# Reading an antibody interface on a TIGR03757 family protein, one change at a time

Target sequence, a TIGR03757 family integrating conjugative element protein from Pseudomonadota (possibly one domain of it): MLVVTDSRHPVQAPAGVRIIELDQATRIEVELAAHLPADPQQAAALVRQRLHDGGEALQRRIGHAYQGVADAWGLGIAKIPAVVVDRRYVVYGEPDVPRAVARINAYRSTQP

Starting antibody, heavy and light variable chains: VH: QVQLQQPGAELVKPGASVKLSCKASGYTFTFYNIHWVKQRPGHGLEWIGEIMLVFGLGNYNEKIQKKATLTADKSSSTAFMQLSSLTSEDSAVYYCARAFWYQYLNVWGAGTTVTVSS VL: DILLTQSPAILSVSPGERVSFSCRASQSVGNDLHWYQQRTNGSPRLLIKYASRSESGIPSRFSGSGSGTDFTLSINSVESEDIANYYCQQSKSSTYTFGSGTKLEIK

Predicted structure:
Amino acid sequence: MLVVTDSRHPVQAPAGVRIIELDQATRIEVELAAHLPADPQQAAALVRQRLHDGGEALQRRIGHAYQGVADAWGLGIAKIPAVVVDRRYVVYGEPDVPRAVARINAYRSTQP
Amino acid sequence: QVQLQQPGAELVKPGASVKLSCKASGYTFTFYNIHWVKQRPGHGLEWIGEIMLVFGLGNYNEKIQKKATLTADKSSSTAFMQLSSLTSEDSAVYYCARAFWYQYLNVWGAGTTVTVSS
Amino acid sequence: DILLTQSPAILSVSPGERVSFSCRASQSVGNDLHWYQQRTNGSPRLLIKYASRSESGIPSRFSGSGSGTDFTLSINSVESEDIANYYCQQSKSSTYTFGSGTKLEIK
């Protein structure tokens, strides 16, 4: 099970549920680009220094954020918030994740 | 599959400019940086620079800053390098290569051979 | 600029022998040192990243070691397909640099 949303659409989810925030990569990028000098070479050097200071942990966080965007696209997510079960059942517009799951389970119980 | 496609050859006259292309496919173009590397016949590899697409920042080898200009077109997933005021010293193979941020260069184009002759 | 010195310029070995390529940096690059193979008329190919991590799909006979200023690429049993130029490259500085290369020849 996973949830697709962004920082402007908070959800109520149990602990351990994967939450993809579609704007997380952009927020990290804005922080890395904060207060850059006007000179492009110095700006690039400062960004590199910030990335080095964050180490592989920061680069993995950015990579996971990008993977989240790619995964949401691959699932065909059209709206947020979205609750996805078994990569095929989706409920849109329900920020209460247990309630969205209950709706999915009710639908599945009517299936042969 | 991840690919960087470059035209094979360019024949140009001294004093002219040339714009080399590097078309990316198989991945999200803006999540990676594109680097350019020069190799003269019988010589090693020389780093020209990179374009950091996420930030819109170019970073150049200082020794060649006024020779090369790096740009990109996001709508066509294509990176460009313009070489100006060409001389025989600019005759080389020019590679584009991809890196995640400032990391290693894990995907390379086949290279474009630029020949500057009258 | 961080200068990378590769030695020797040419290595000549017999098939099946172990070979080592040296790369020395003019200042510490930590582990930000990577190795590439370039066959005649080919593009460079990443072999080893971060001094010692093999890239996916690279034969296990290739390995890397070192940190700081002294780095080694090794092939534990050279094959004829390994005839190529080998380059080290550092990504510690905002200006990337490559070593001058070592050509591997088979006797």

Residue numbers simply count along each chain. The target site is mostly helical. Its greasy part includes Ile28, Leu32, Ala33, Ala43, Ala44, Val47, Leu51 and Ile62, with the aromatic ring of Tyr66 at one side. Around these sit polar and charged residues: Glu29, Arg48, His52, Glu56 and Gln59.

The heavy chain covers most of this surface. In its second loop, Phe55 packs against Glu29, Leu32, Ala33 and Val47, Leu57 rests on Ala43 and Ala44, and Glu50 forms a salt bridge with Arg48. In its third loop, Phe100 and Trp101 cover Ile62 and Tyr66, while Tyr102 and Gln103 reach Gln59. The light chain adds a salt bridge from Arg53 to Glu56 and several contacts with Arg48.

Every structure and every outcome below is a model's computed opinion of the interface, not a laboratory measurement. Each design is compared with the parent sequence, meaning the best design so far, which at first is the starting antibody.

## Heavy leucine 57 to arginine

Q: In the second heavy loop, the change is leucine 57 to arginine. How does the design compare with the parent sequence?

A: It is predicted to bind far worse, so the parent sequence stays. Leu57 packs on the target's Ala43 and Ala44. The model finds no placement for Arg57 that it trusts, so its new contacts cannot be read. A likely reason is that a long, charged side chain suits this small, greasy patch poorly.

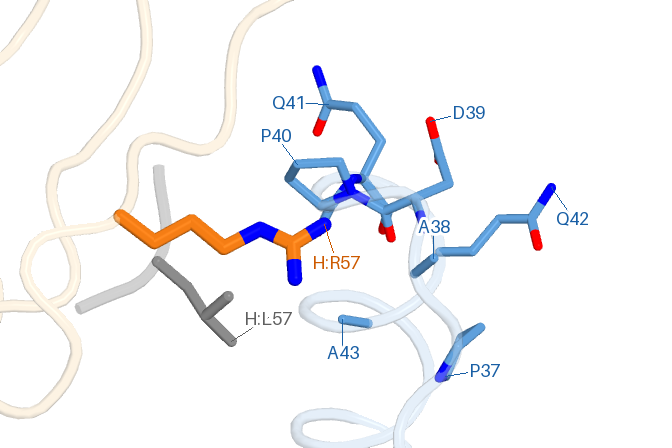
Heavy leucine 57 to arginine, laid onto the earlier design's pose, near target Pro40, Gln41 and Ala43; the old side chain is gray, the new one orange and the target's residues blue. Throughout, dashed lines are the polar contacts of just the one model drawn; the description keeps to bonds found in a majority of the models.

## Heavy tyrosine 102 to phenylalanine

Q: In the third heavy loop, the change is tyrosine 102 to phenylalanine, which removes only a hydroxyl group. What is the predicted effect?

A: There is no clear effect in either direction, and the parent sequence is kept. Tyr102 packs on Arg48, Leu51, His52 and Gln59 and hydrogen-bonds to Gln59. Phe102 keeps only the packing on Arg48 and Leu51. Elsewhere, heavy Phe31 gains contact with Val69 and heavy Leu57 with Pro40. Those gains may offset the lost polar contact.

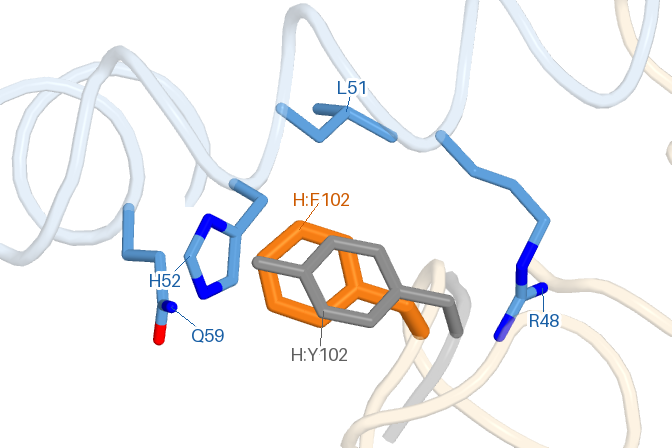
Heavy tyrosine 102 to phenylalanine, with target Arg48, Leu51, His52 and Gln59.

## Heavy tyrosine 102 to leucine

Q: At the same position, the change is now tyrosine 102 to leucine. Is this design more or less likely to bind?

A: Much more likely, by the model, and it becomes the new parent sequence. Leu102 packs on Arg48, Leu51 and His52 but gives up both the packing and the hydrogen bond to Gln59. Heavy Phe31 and Leu57 make the same new contacts as in the phenylalanine design, so those cannot explain the difference. One inference is that a smaller side chain without a ring fits better here, though the contacts alone do not prove it.

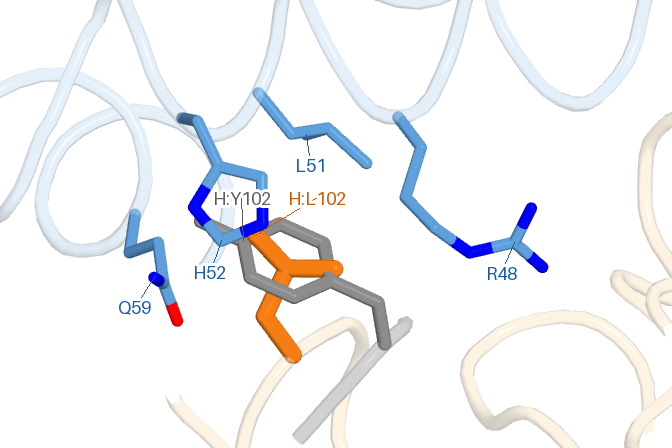
Heavy tyrosine 102 to leucine, with target Arg48, Leu51, His52 and Gln59.

## Heavy phenylalanine 55 to lysine

Q: Back in the second heavy loop, the change is phenylalanine 55 to lysine. How does the design fare?

A: It underperforms in silico by a wide margin, and the parent sequence is unchanged. Phe55 packs on Glu29, Leu32, Ala33 and Val47, a largely greasy setting. Lys55 has no position the model is sure of. Although Glu29 is nearby, a positive charge probably does not repay the loss of an aromatic ring among Leu32, Ala33 and Val47.

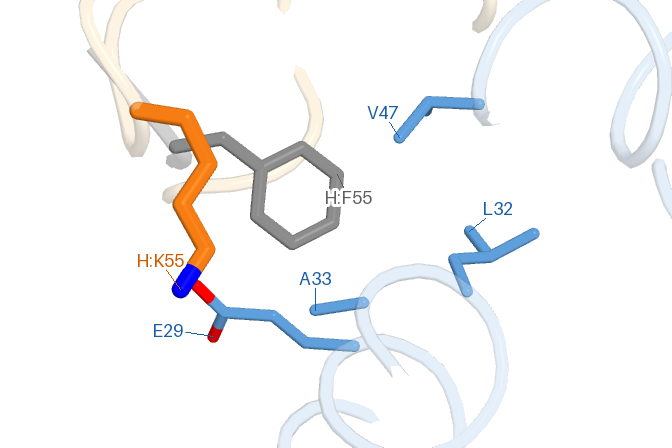
Heavy phenylalanine 55 to lysine, with target Glu29, Leu32, Ala33 and Val47.

## Heavy glutamine 103 to proline

Q: Next to Leu102 in the third heavy loop, the change is glutamine 103 to proline. What does the model predict?

A: A large improvement in binding, so this design becomes the parent sequence. Gln103 hydrogen-bonds to Gln59; Pro103 loses that bond and makes only slight contact with Arg48. The position's own contacts therefore do not explain the gain. Its neighbors do shift: heavy Leu57 now reaches Val47, Phe100 reaches Gln59 and Trp101 reaches Ile28, while Phe31 loses Val69, Leu57 loses Pro40 and Leu102 loses Leu51. The benefit may come through this rearrangement.

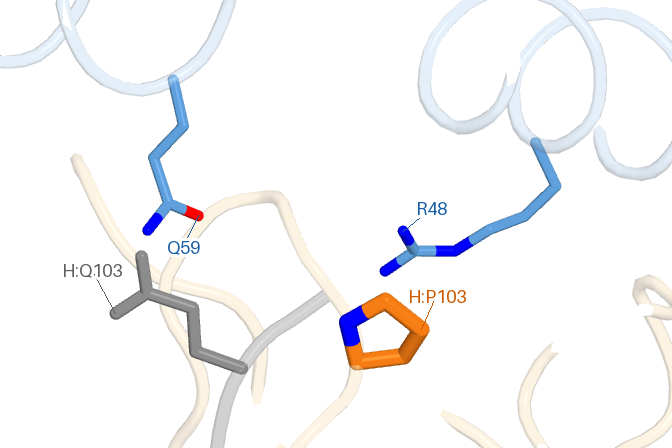
Heavy glutamine 103 to proline, with target Arg48 and Gln59.

## Heavy glycine 58 to asparagine, with light arginine 53 to asparagine

Q: Two changes come together: heavy glycine 58 to asparagine in the second loop, and light arginine 53 to asparagine in the second loop. Do they alter predicted binding?

A: Not noticeably; the design ranks level with the parent sequence, which is retained. Heavy Gly58 only grazes the target, and Asn58 does much the same near Gln41 and Ala44. Light Arg53 has a salt bridge with Glu56, which the uncharged Asn53 cannot form. Heavy Phe55 gains contact with Leu51. The lost salt bridge may be worth little here, but with two changes made at once, one could mask the other.

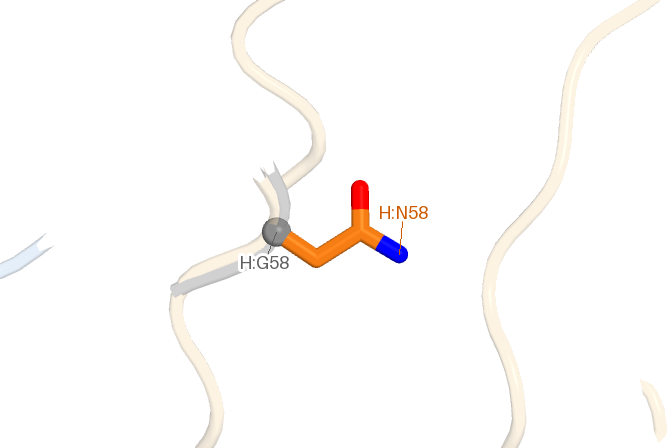
Heavy glycine 58 to asparagine, with no target residue close enough to be drawn.

## Light aspartate 32 to threonine, with light tyrosine 50 to tryptophan

Q: Two light-chain changes are paired: aspartate 32 to threonine in the first loop and tyrosine 50 to tryptophan in the second. Is the predicted effect positive or negative?

A: It is negative, and plainly so; the parent sequence remains in place. Asp32 hydrogen-bonds to His52, while Thr32 has no lasting contact with the target. Trp50 packs on Glu56 just as Tyr50 does. In the heavy chain, Trp101 trades Leu58 for Tyr66, Leu102 trades Glu56 for Leu51, and Tyr104 loses its hydrogen bond to Gln59. Losing the acidic partner of His52 may contribute, but the pair does not show which change is responsible.

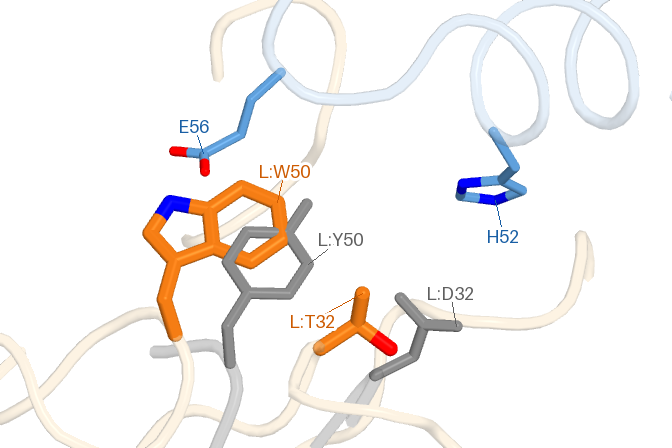
Light tyrosine 50 to tryptophan and light aspartate 32 to threonine, with target His52 and Glu56.

## Heavy valine 54 to proline, with heavy leucine 102 to tyrosine

Q: Here heavy valine 54 to proline is combined with heavy leucine 102 to tyrosine, which restores the starting residue at 102. Does the design bind better or worse, by prediction?

A: Far worse, and the parent sequence is not replaced. Pro54 still packs on Glu29, as Val54 does. Leu102 packs on Gly55, Glu56 and Gln59 and makes a backbone hydrogen bond to Gln59. Tyr102 packs instead on Leu51, Gln59 and Ile62, without that bond. Contacts from heavy Phe55 to Ala33, Leu57 to Val47 and Phe100 to Gln59 also disappear. The bulkier tyrosine may disturb its neighbors, but the share due to Pro54 is unknown.

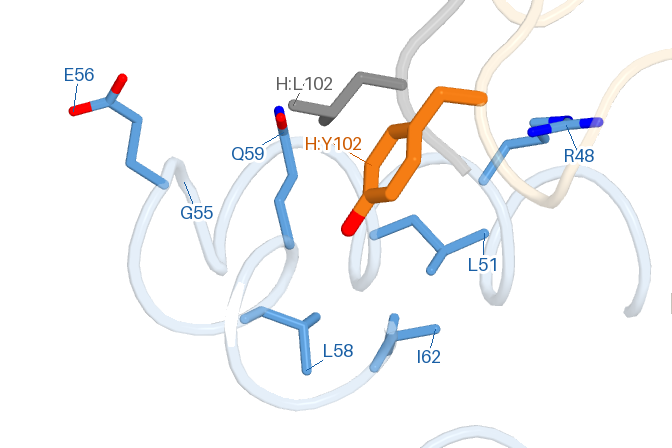
Heavy leucine 102 to tyrosine, with target Leu51, Gly55, Glu56, Gln59 and Ile62 among the residues drawn.

## Heavy phenylalanine 100 to leucine

Q: In the third heavy loop, the change is phenylalanine 100 to leucine. What happens to predicted binding?

A: The change is predicted to impair it severely, so the parent sequence carries on. Phe100 packs on Gln59, Ile62, Gly63 and Tyr66; Leu100 keeps only Tyr66. Heavy Trp101 also gives up Ile28 and Leu58, though it gains Tyr66. Leucine is greasy too, so the likely shortfall is the size and aromatic surface of the ring.

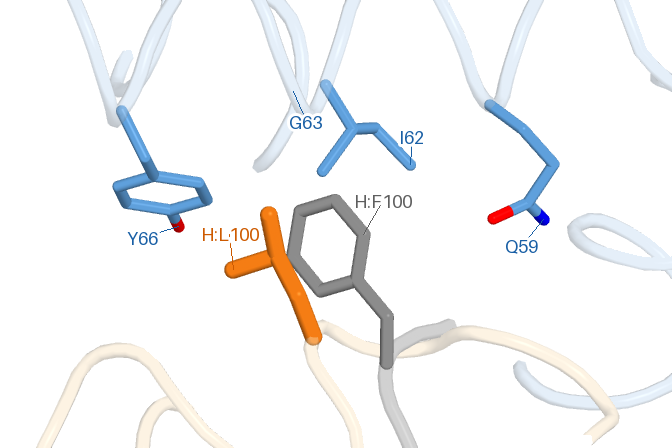
Heavy phenylalanine 100 to leucine, with target Gln59, Ile62, Gly63 and Tyr66.

## Heavy phenylalanine 31 to histidine, with heavy phenylalanine 55 to tryptophan

Q: Two heavy-chain changes arrive together: phenylalanine 31 to histidine in the first loop and phenylalanine 55 to tryptophan in the second. Does the design overtake the parent sequence?

A: It does, outperforming it in silico by a clear margin, and it becomes the new parent sequence. His31 packs on Tyr66, as Phe31 does. Trp55 keeps Leu32 and Val47, adds Leu51, and its side chain hydrogen-bonds to the backbone of Glu29, though its packing on Ala33 is lost. Heavy Met52 and light Ser94 no longer pack on Arg48. Tryptophan's larger ring, which can also hydrogen-bond, is a plausible source of the gain, but neither change is tested alone.

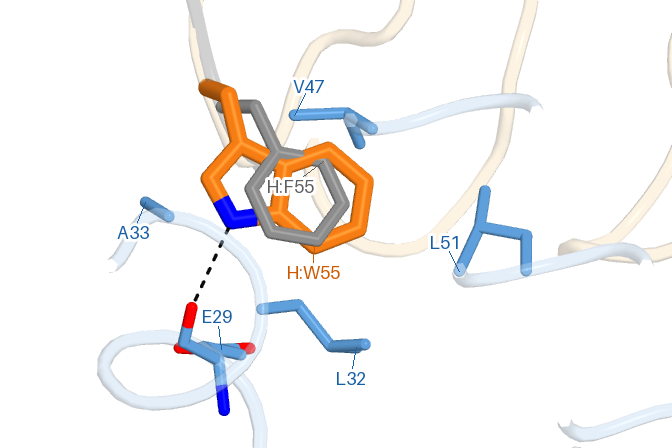
Heavy phenylalanine 55 to tryptophan, with target Glu29, Leu32, Ala33, Val47 and Leu51.

## Heavy methionine 52 to tryptophan

Q: Near Trp55 in the second heavy loop, the change is methionine 52 to tryptophan. How is this design judged?

A: As far less likely to bind, so the parent sequence holds. Met52 packs on Ala44 and Val47. Trp52 keeps both and adds Arg48 and Leu51, so the position itself gains contacts. The cost appears nearby: heavy Trp55 loses Leu51, and Trp101 loses Ile28 and Leu58. A side chain this large may crowd its neighbors out of better places.

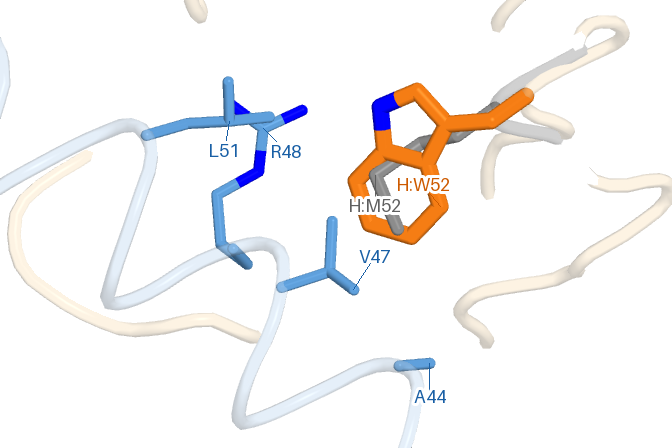
Heavy methionine 52 to tryptophan, with target Ala44, Val47, Arg48 and Leu51.

## Heavy leucine 57 to alanine, with light serine 91 to arginine

Q: Heavy leucine 57 to alanine is paired with light serine 91 to arginine, in the third light loop. What is the outcome?

A: A much poorer prediction than for the parent sequence, which is kept. Leu57 packs on Ala43, Ala44 and Val47, whereas Ser91 only brushes His52. The model settles on no dependable placement for either Ala57 or Arg91. Alanine may be too small to fill the space left by leucine, but Arg91 could be equally to blame.

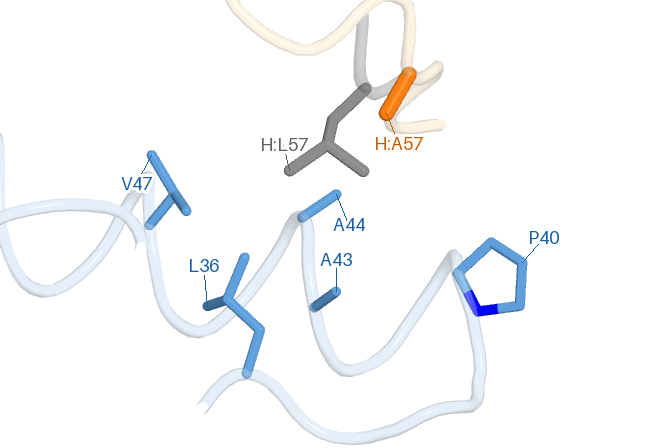
Heavy leucine 57 to alanine, laid onto the earlier design's pose, with target Ala43, Ala44 and Val47 among the residues drawn.

## Heavy glycine 58 to proline

Q: The change is glycine 58 to proline in the second heavy loop. Does it shift predicted binding?

A: Hardly at all, and the parent sequence stays as it is. Both Gly58 and Pro58 touch the target only lightly, around Gln41 and Ala44. Elsewhere, heavy Tyr60 gains a backbone hydrogen bond to Gln41, Glu62 a hydrogen bond to the same residue, and light Ser94 packing on Arg48. These extra contacts bring no visible benefit, and the contacts do not say why.

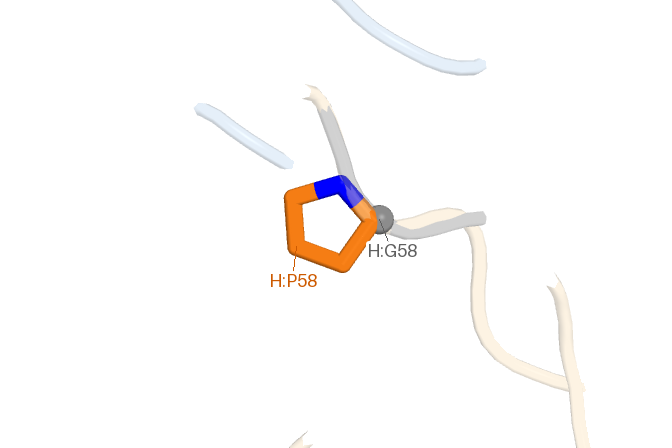
Heavy glycine 58 to proline, with no target residue close enough to be drawn.

## Heavy tyrosine 104 to glycine

Q: Late in the third heavy loop, the change is tyrosine 104 to glycine. Is the design stronger or weaker by prediction?

A: Neither; it comes out about even, and the parent sequence is retained. Tyr104 hydrogen-bonds to Gln59, and Gly104 has no stable contact with the target. Light Tyr50 also loses Glu56, while light Ser94 gains Ala45 and Arg48, and heavy Tyr60 gains a backbone hydrogen bond to Gln41. The Tyr104 bond may therefore matter little, or the gains may cover its loss.

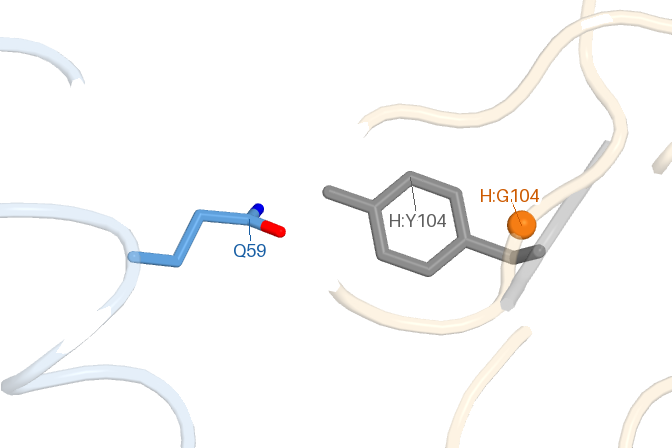
Heavy tyrosine 104 to glycine, with target Gln59.

## Heavy leucine 57 to methionine

Q: The change is leucine 57 to methionine in the second heavy loop. How does it compare?

A: It is predicted to bind about equally well, so the parent sequence is not displaced. Met57 packs on Ala43, Ala44 and Val47, exactly the residues Leu57 covers, and heavy Trp55 regains Ala33. The two side chains are both greasy and similar in size, which probably explains the even result.

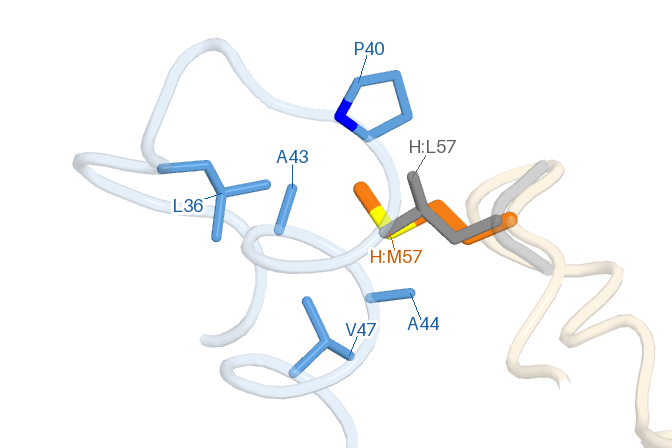
Heavy leucine 57 to methionine, with target Ala43, Ala44 and Val47 among the residues drawn.

## Heavy histidine 31 to isoleucine, with light serine 94 to methionine

Q: Heavy histidine 31 to isoleucine is joined by light serine 94 to methionine, in the third light loop. What does the model make of the pair?

A: It sees no meaningful difference, and the parent sequence continues. Ile31 packs on Tyr66, as His31 does. Met94 packs on Arg48 and Gln49, where Ser94 barely reaches Arg48. The added light-chain contact brings no predicted gain, at least in this pairing.

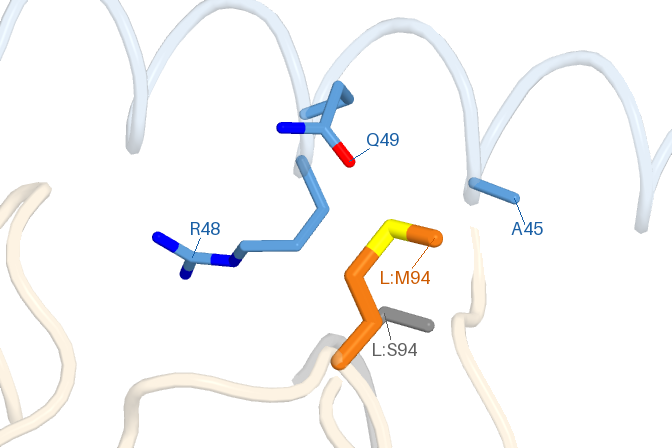
Light serine 94 to methionine, with target Ala45, Arg48 and Gln49.

## Light serine 94 to tryptophan

Q: Taken alone, the change is light serine 94 to tryptophan. Where does this design land?

A: Level with the parent sequence, which again stands. Trp94 packs on Arg48, a firmer contact than Ser94 makes, yet the prediction does not move. Extra surface against Arg48 from this position seems to add little.

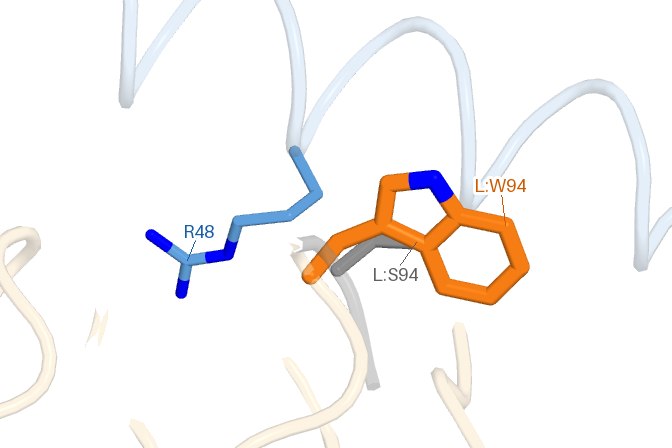
Light serine 94 to tryptophan, with target Arg48.

## The best design

The overall best is the last parent sequence, which carries heavy phenylalanine 31 to histidine, phenylalanine 55 to tryptophan, tyrosine 102 to leucine and glutamine 103 to proline. It is predicted to bind far better than the starting antibody, and its modelled interface is confident.

Final antibody, heavy and light variable chains: VH: QVQLQQPGAELVKPGASVKLSCKASGYTFTHYNIHWVKQRPGHGLEWIGEIMLVWGLGNYNEKIQKKATLTADKSSSTAFMQLSSLTSEDSAVYYCARAFWLPYLNVWGAGTTVTVSS VL: DILLTQSPAILSVSPGERVSFSCRASQSVGNDLHWYQQRTNGSPRLLIKYASRSESGIPSRFSGSGSGTDFTLSINSVESEDIANYYCQQSKSSTYTFGSGTKLEIK

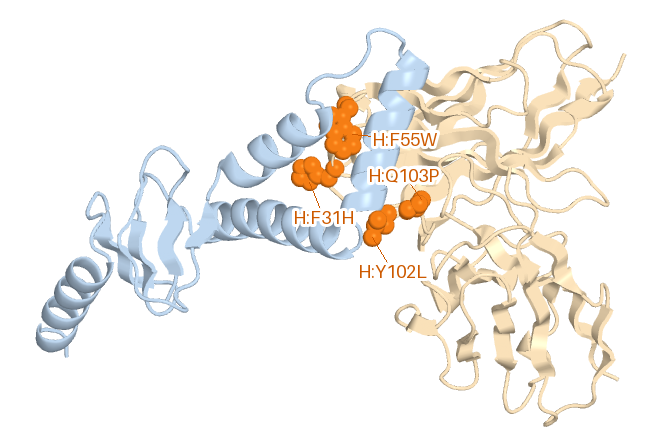
The whole final complex, with the target pale blue, the binder pale orange and the side chains that differ from the start as orange spheres.

## What this target wants from a binder

The predictions favor a heavy chain that fills the greasy surface with well-sized side chains. Position 100 wants phenylalanine against Ile62 and Tyr66; leucine is not enough. Position 55 wants a large aromatic near Leu32 and Val47. Lysine fails there, and tryptophan looks promising, although it is tested only alongside His31. Position 57 wants leucine or methionine over Ala43, Ala44 and Val47. Arginine is strongly disfavored, and alanine is doubtful because it is tested only with another change.

Position 102 favors leucine over tyrosine or phenylalanine, and position 103 favors proline over glutamine, even though both gains come with lost contacts to Gln59. Position 52 favors methionine; tryptophan makes more contacts there but appears to upset its neighbors.

Other positions are more forgiving. Heavy 31 accepts phenylalanine, histidine or isoleucine against Tyr66, though the last two are tested only in pairs. Heavy 58 and 104 and light 94 tolerate the changes tried. On the light chain, keeping Asp32 near His52 is prudent but unproven, and the salt bridge from Arg53 to Glu56 may be dispensable. The salt bridge from heavy Glu50 to Arg48 is present in both the first and final designs but is never tested.

What to avoid, by these predictions, is charge in the greasy patch, a smaller side chain in place of Phe100, and bulk that pushes good neighbors aside. A longer list of contacts does not by itself mean a better predicted binder.